Designing an antibody Fv against a fungal carrier domain

How does an antibody hold a site where exposed hydrophobic side chains lie among charges and backbone groups that need polar partners? The carrier domain of the L-2-aminoadipate reductase large subunit from Candida glabrata poses this problem. Its helices present Phe32, Ile39, Leu40, Phe46, Leu58 and Phe62 alongside Asp33, Ser38, Thr42 and Lys43, while a loop supplies Gly36 and His37. All structures and binding outcomes here are computed, and none is confirmed by measurement.

Target sequence: SEFNQQEREIRDLWLECLPTKPTSISPEDSFFDLGGHSILATKMIFTVKKQLNVELPLGTIFKYPTIKAFAAEVSRLK

Starting Fv: VH: QVQLQQSGPDVVRPGVSVKISCKGSGYIFNKNFIHWVKQSHAKSLEWIGVISPELDFIKYNQKFKGKAAITVDKSSSTAYLELARLTSEDSAIYYCASTSDQPYIDYWGQGTSVTVSS VL: DIVLTQSPATLSVTPGDSVSLSCRASQTVRNYLHWYQQKSHESPRLLIKYASTLESGIPSRFSGSGSGTDFTLSINSVETEDFGMYFCQQGLELPLTFGAGTKLELK

Computed backbone of the complex, before any changes:
């Protein structure tokens, strides 16, 4: 699948935080299926705040667990 | 290895506050996540919250918001748990605990007993 | 919050018996299920991480299995040093939550 610009930014942030580098990754992949969990989610949300200047509730990744859904929420709040 | 030394037991009256300390002796204390866990007399374990000294953030279990305050002094590698407006339901053993960015807890302090008596 | 239900509450055994302890989650926790042992007057000790990975220094008679909502801690040939409380903990979501524990005691 093709990533839009926001989705690419989110993808790169997730890859920095996740424990494994998948051989392929798509906008429909779930953070939790890629090895994410509560503590990594916390790091990722604070990294988004620092790098993209967007404050998100810590629960956002549970509501929007895919790159596509998460990136859409980040775009909505920019 | 990370070793966590907690302050000694407290016996206090209802309505006051108590502050428990947790000093790390490992060199990675500030890079770790420091958790606080309550163990009541029924032996159940409840997660209170977590602080990351390096990332400078904190997250609480909603159940403990307004009751617990977690802080850290990075220069002394010491975390603190303050419990406010104590009642008999706050009597418990309180553990600090440490791990890297993992969803489990490797290292536990020895526990601090808090007893609230009238 | 994710509720973890452990059963049985108490398990009475003779050294040498093999036993299984159950932990059931109210919703999937994938493989983010961890097990701890707590002996009398001691802090909890991590036994099993990620449902089935044995922590360094833990005897091989301990093992874990399961995924999703149903998990098992097994002890092959219980030793006297194994008596105590066993807790499961999920790490998928905050707040982190623990089961109420299973007490393993001498019959």

Binder residues are marked HC (heavy chain) or LC (light chain), and unmarked residues belong to the target. Numbering is sequential along each chain. Each mutant is built from, and compared with, the best design so far.

The mutant combining HC Phe33Thr, HC Gln102Leu and LC Arg30Phe ranks far lower. Originally HC Phe33 rests on Ile39, HC Gln102 grazes His37 and Ile39, and LC Arg30 lies against Phe32 while forming a salt bridge with Asp33. Losing the ring or the charge could matter, but the mutant has no reliable modelled pose to show this.

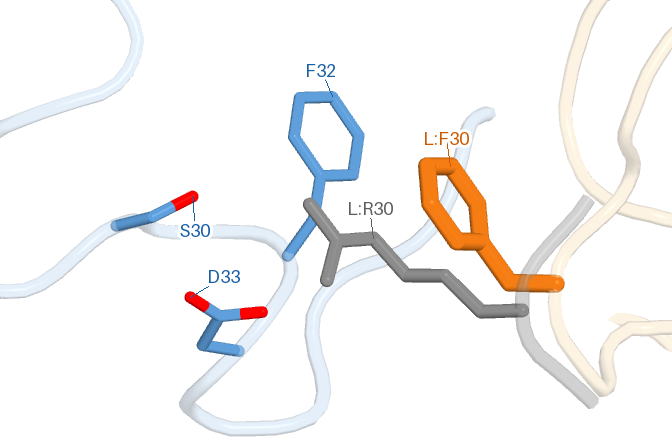
LC Arg30Phe beside Phe32 and Asp33, with the old side chain gray, the new one orange and target residues blue. In every panel, a dashed line is a polar contact in that particular model; a bond that most other predictions lack is treated as absent in the text.

With HC Leu55Gly, HC Asp101Leu and LC Tyr32Trp, predicted affinity is much lower. These changes remove HC Leu55's packing on Lys43 and HC Asp101's salt bridge to it, and enlarge the ring that hydrogen-bonds to the Gly35 and Gly36 backbone. The new placement is uncertain, and the three effects cannot be separated.

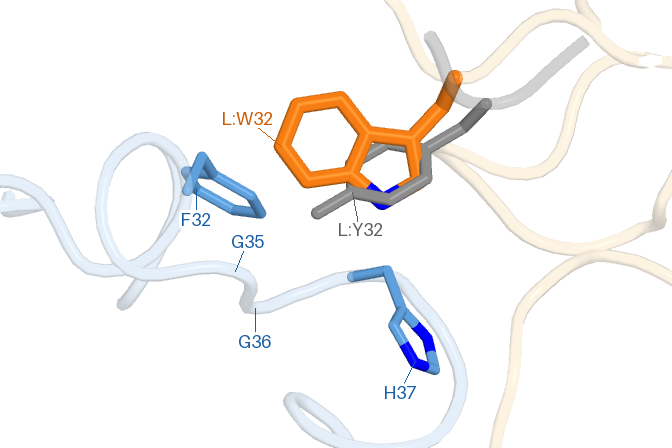
LC Tyr32Trp with Gly35, Gly36 and His37.

LC Leu92Met, in CDR-L3, ranks about the same and is not kept. Both residues pack against Phe32 and form a backbone-to-backbone hydrogen bond with Ser38, as one might expect of similarly sized hydrophobic side chains.

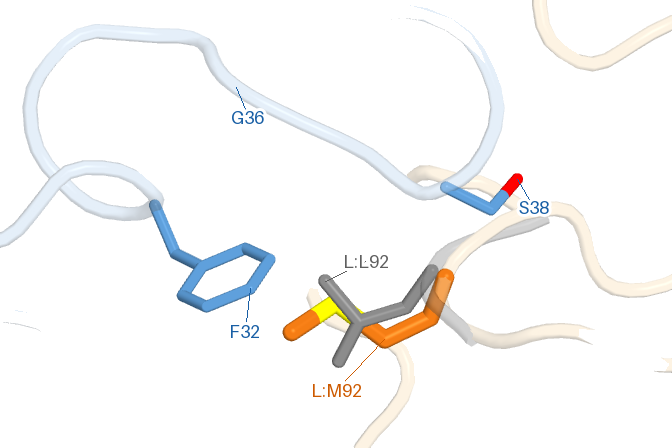
LC Leu92Met near Phe32 and Ser38.

Pairing LC Arg30Tyr with LC Leu92Thr gives a poorer predicted binder, with no dependable pose. Both original residues touch Phe32. Tyrosine gives up the salt bridge to Asp33, and the shorter, more polar threonine may cover Phe32 less well.

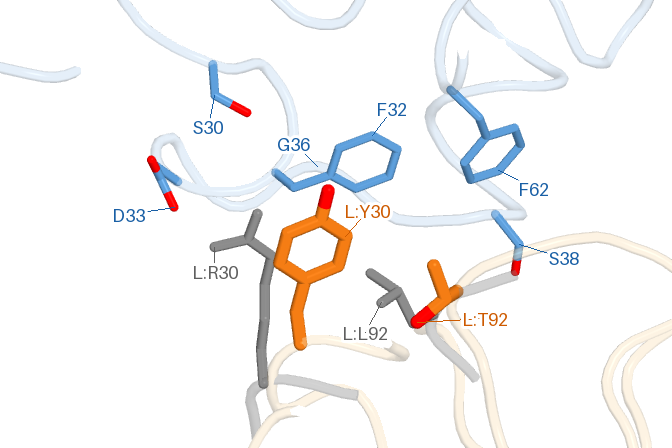
LC Leu92Thr and LC Arg30Tyr around Phe32, Asp33 and Ser38.

LC Tyr32Asn, LC Gly91Leu and LC Leu92Met together are disfavored by the calculation. The original residues hydrogen-bond to Gly35, Gly36 and Ser38, but the new contacts are unresolved. Since LC Met92 alone is neutral, suspicion falls on the lost ring or on added bulk where LC Gly91 approaches Ser38.

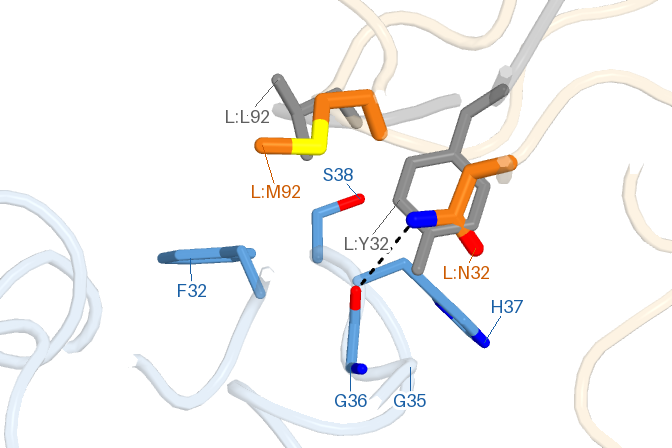
LC Leu92Met and LC Tyr32Asn with Phe32, Gly36, His37 and Ser38.

HC Asp101His is predicted to bind worse. The aspartate, in CDR-H3, touches Leu40 and pairs with Lys43. A mostly neutral histidine cannot form that salt bridge and may offer little in exchange, although no trustworthy pose supports this inference. The starting design remains the best so far.

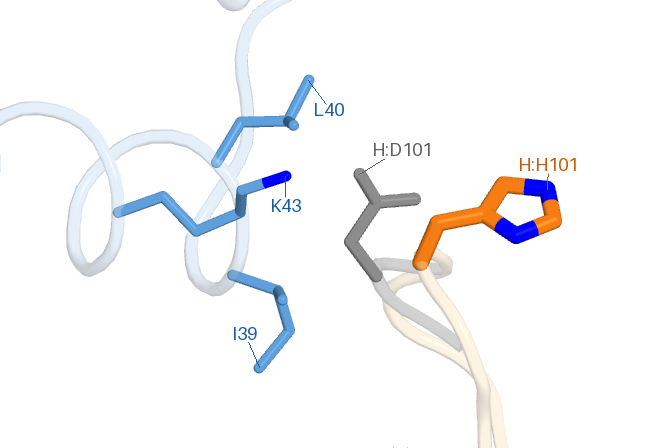
HC Asp101His, laid onto the earlier design's pose, with Ile39, Leu40 and Lys43.

The mutant with LC Tyr32Asn and LC Glu93Gln ranks higher and becomes the best design so far. Asparagine gives up the tyrosine's hydrogen bonds and packing on the target loop, and only brushes His37. Glutamine lies against Phe62 as glutamate does. A neutral amide may suit that ring better than a carboxylate, but the contacts do not explain the gain, and neither change is isolated.

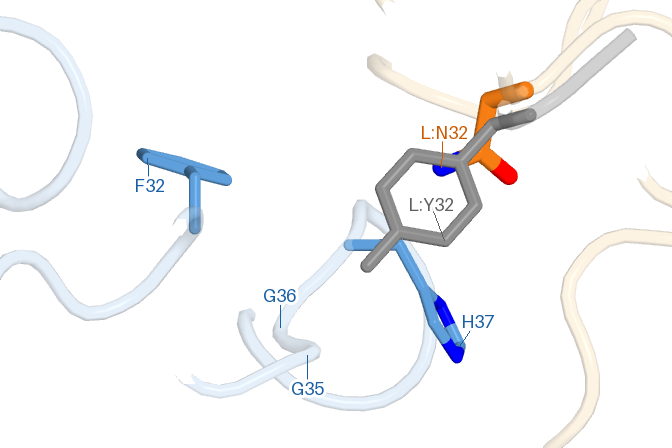
LC Tyr32Asn beside Gly35, Gly36 and His37.

Adding LC Arg30Tyr, LC Leu92Met and LC Leu96Phe produces a better predicted binder, and all three are carried forward. LC Tyr30 stays on Phe32 without the salt bridge, and LC Met92 preserves the leucine's contacts. Where LC Leu96 only skims Ser38, phenylalanine packs on Ile39, while LC Leu94 loses a contact with Leu58. Covering Ile39 is a plausible benefit, though the credit belongs to the set.

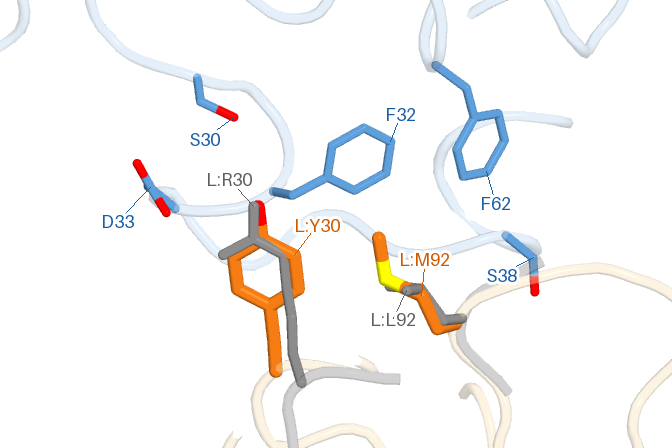
LC Leu92Met and LC Arg30Tyr near Phe32, Asp33 and Ser38.

HC Leu55Lys, HC Phe57Tyr and LC Gly91Ser are strongly disfavored as a group, and leave the pose undetermined. Beforehand, HC Leu55 lies on Lys43 and Phe46, and HC Phe57 on Thr42. The new lysine could repel Lys43, and serine could crowd LC Gly91's hydrogen bonds to Ser38.

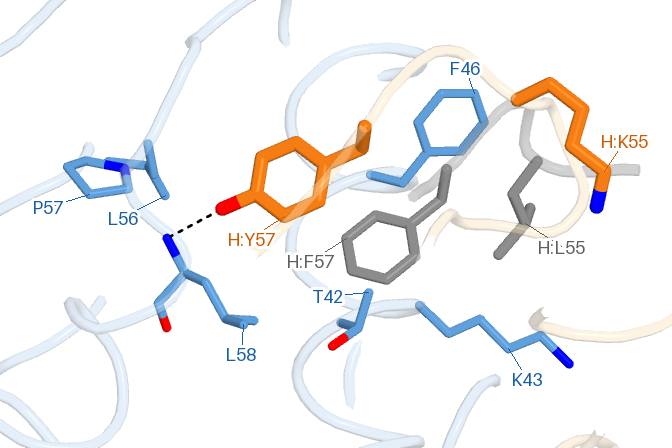
HC Phe57Tyr and HC Leu55Lys with Thr42, Lys43 and Phe46.

Predicted affinity is far lower with LC Gly91Leu and LC Met92Phe. LC Phe92 keeps the methionine's contacts, and LC Tyr30 gains a hydrogen bond to Asp33. LC Leu91 still bonds to Ser38, but no longer backbone to backbone, and it reaches Ile39 while LC Phe96 loses that contact. This suggests competition for limited space.

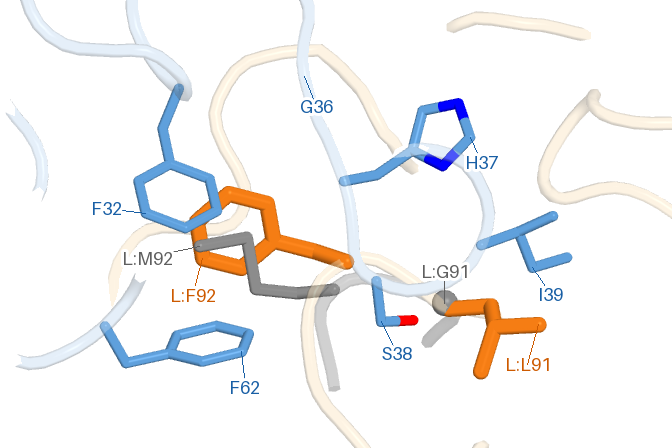
LC Met92Phe and LC Gly91Leu near Phe32, Ser38 and Ile39.

A mutant carrying HC Asp101Glu and LC Phe96Tyr is predicted to bind much worse. Glutamate retains the salt bridge and the packing on Leu40 and Lys43, and adds a backbone hydrogen bond to His37. However, LC Tyr96 scarcely reaches Ile39, and LC Gly91 loses its bond to the Ser38 backbone. The added hydroxyl may fit poorly here, though the longer acid could also contribute.

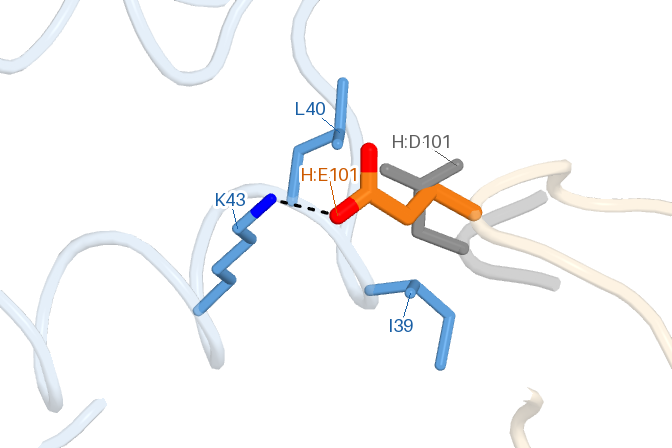
HC Asp101Glu with Ile39, Leu40 and Lys43.

LC Asn32Leu, in CDR-L1, ranks lower. Asparagine makes only glancing contact with Gly36 and His37, whereas leucine packs against His37. The extra contact does not explain the result; perhaps this polar loop is a poor neighbor for a purely hydrocarbon side chain.

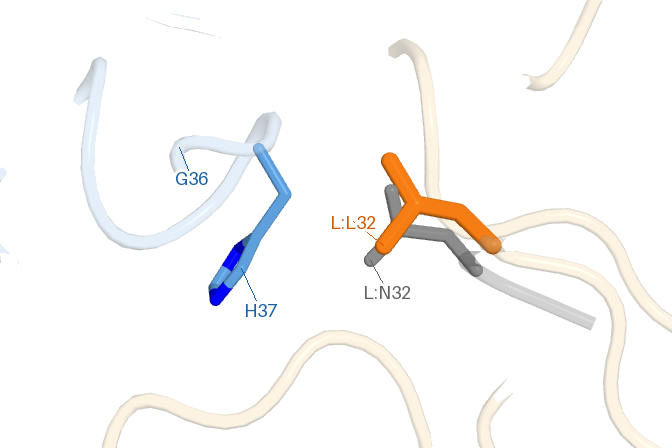
LC Asn32Leu beside Gly36 and His37.

HC Asp101Trp leaves predicted affinity essentially unchanged and is not adopted. The salt bridge and Leu40 contact disappear, and the indole lies on Ile39 and Lys43. HC Phe33 and HC Leu55 both leave Lys43, with HC Phe33 gaining Thr42. Broad packing may compensate for the lost charge in a way that the smaller histidine, tested in the starting design, does not.

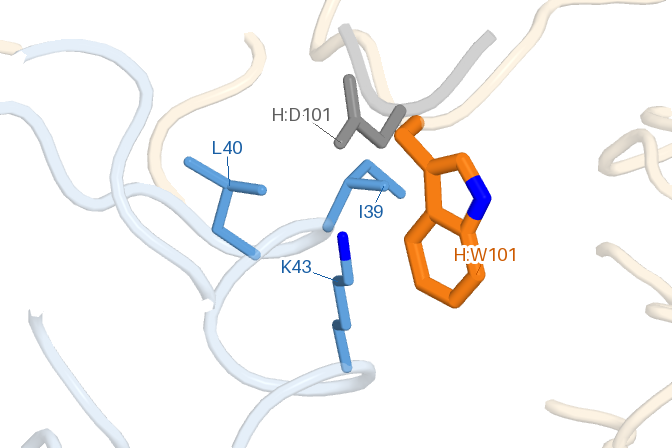
HC Asp101Trp with Ile39, Leu40 and Lys43.

Together, HC Asp56Gly, LC Gln93Asp and LC Phe96Leu make a much poorer predicted binder. HC position 56 has no lasting target contact either way. LC Asp93 merely grazes Phe62, LC Leu96 gives up Ile39, and HC Phe33 and HC Asp101 stop packing on Lys43. LC Leu94 regains Leu58, but that apparently cannot offset the lost packing.

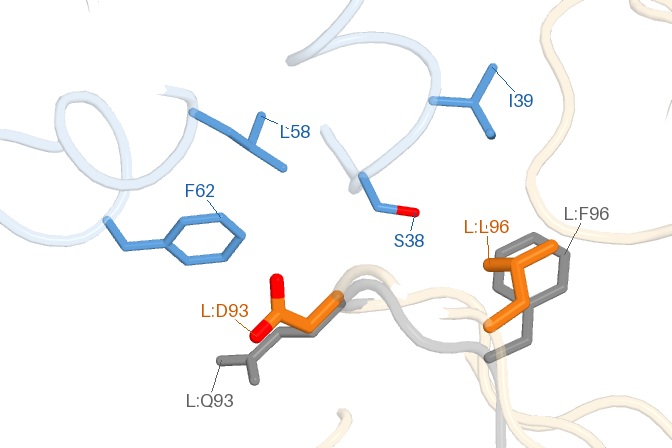
LC Gln93Asp and LC Phe96Leu near Ser38, Ile39, Leu58 and Phe62.

LC Leu94Phe is favored by the calculation and is kept. Leucine packs only on Ser38, while the larger ring spans Ser38, Ile39 and Leu58. HC Phe33 also gains Thr42, although LC Gly91 loses its bond to the Ser38 backbone. This change is tested alone, and covering the two hydrophobic residues is the likely reason for the gain.

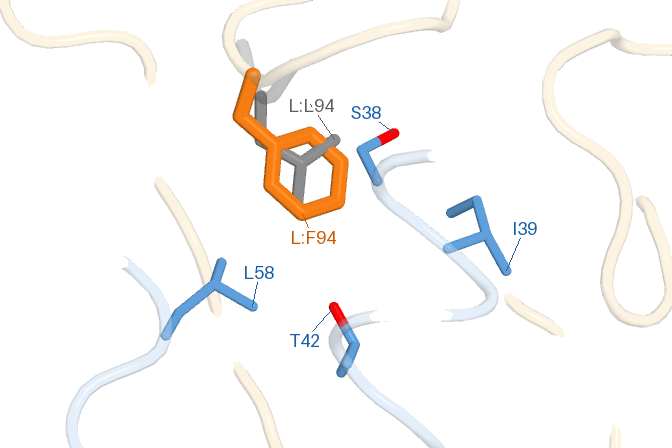
LC Leu94Phe with Ser38, Ile39 and Leu58.

This mutant is the best design overall, with a confidently modelled interface and far higher predicted affinity than the start. It carries LC Arg30Tyr, LC Tyr32Asn, LC Leu92Met, LC Glu93Gln, LC Leu94Phe and LC Leu96Phe, with HC unchanged.

Final Fv: VH: QVQLQQSGPDVVRPGVSVKISCKGSGYIFNKNFIHWVKQSHAKSLEWIGVISPELDFIKYNQKFKGKAAITVDKSSSTAYLELARLTSEDSAIYYCASTSDQPYIDYWGQGTSVTVSS VL: DIVLTQSPATLSVTPGDSVSLSCRASQTVYNNLHWYQQKSHESPRLLIKYASTLESGIPSRFSGSGSGTDFTLSINSVETEDFGMYFCQQGMQFPFTFGAGTKLELK

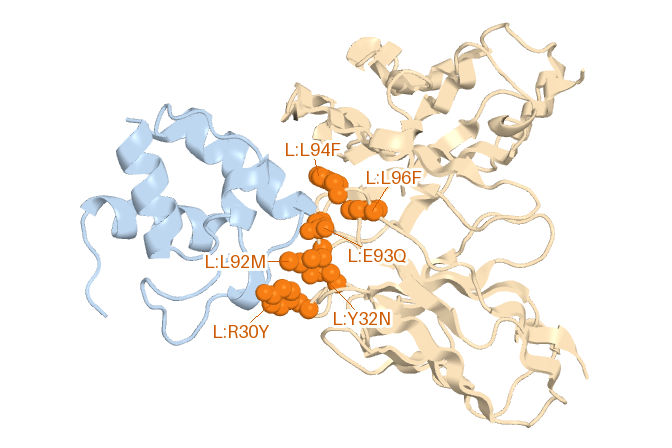
The final complex, with the target pale blue, the binder pale orange and side chains that differ from the start as orange spheres.

For this target, the predictions favor aromatic cover around Ile39, supplied by HC Phe33, LC Phe94 and LC Phe96, with the clearest evidence for LC Phe94, which also reaches Leu58. Phe32 is well served by LC Tyr30 and by methionine or leucine at LC 92, whose backbone bonds to Ser38. The favored design also places neutral amides at LC 32 and LC 93, beside His37 and Phe62. On the HC side, it keeps hydrophobic HC Leu55 and HC Phe57 over Lys43, Phe46 and Thr42, and HC Pro103 on His37. At HC 101, either aspartate's charge or tryptophan's broad ring suits Lys43.

The predictions argue directly against leucine at LC 32 and histidine at HC 101. Combined changes suggest, less certainly, avoiding any side chain on LC Gly91, an acid at LC 93, lysine or glycine at HC 55, and replacements for LC Phe96 that give up contact with Ile39.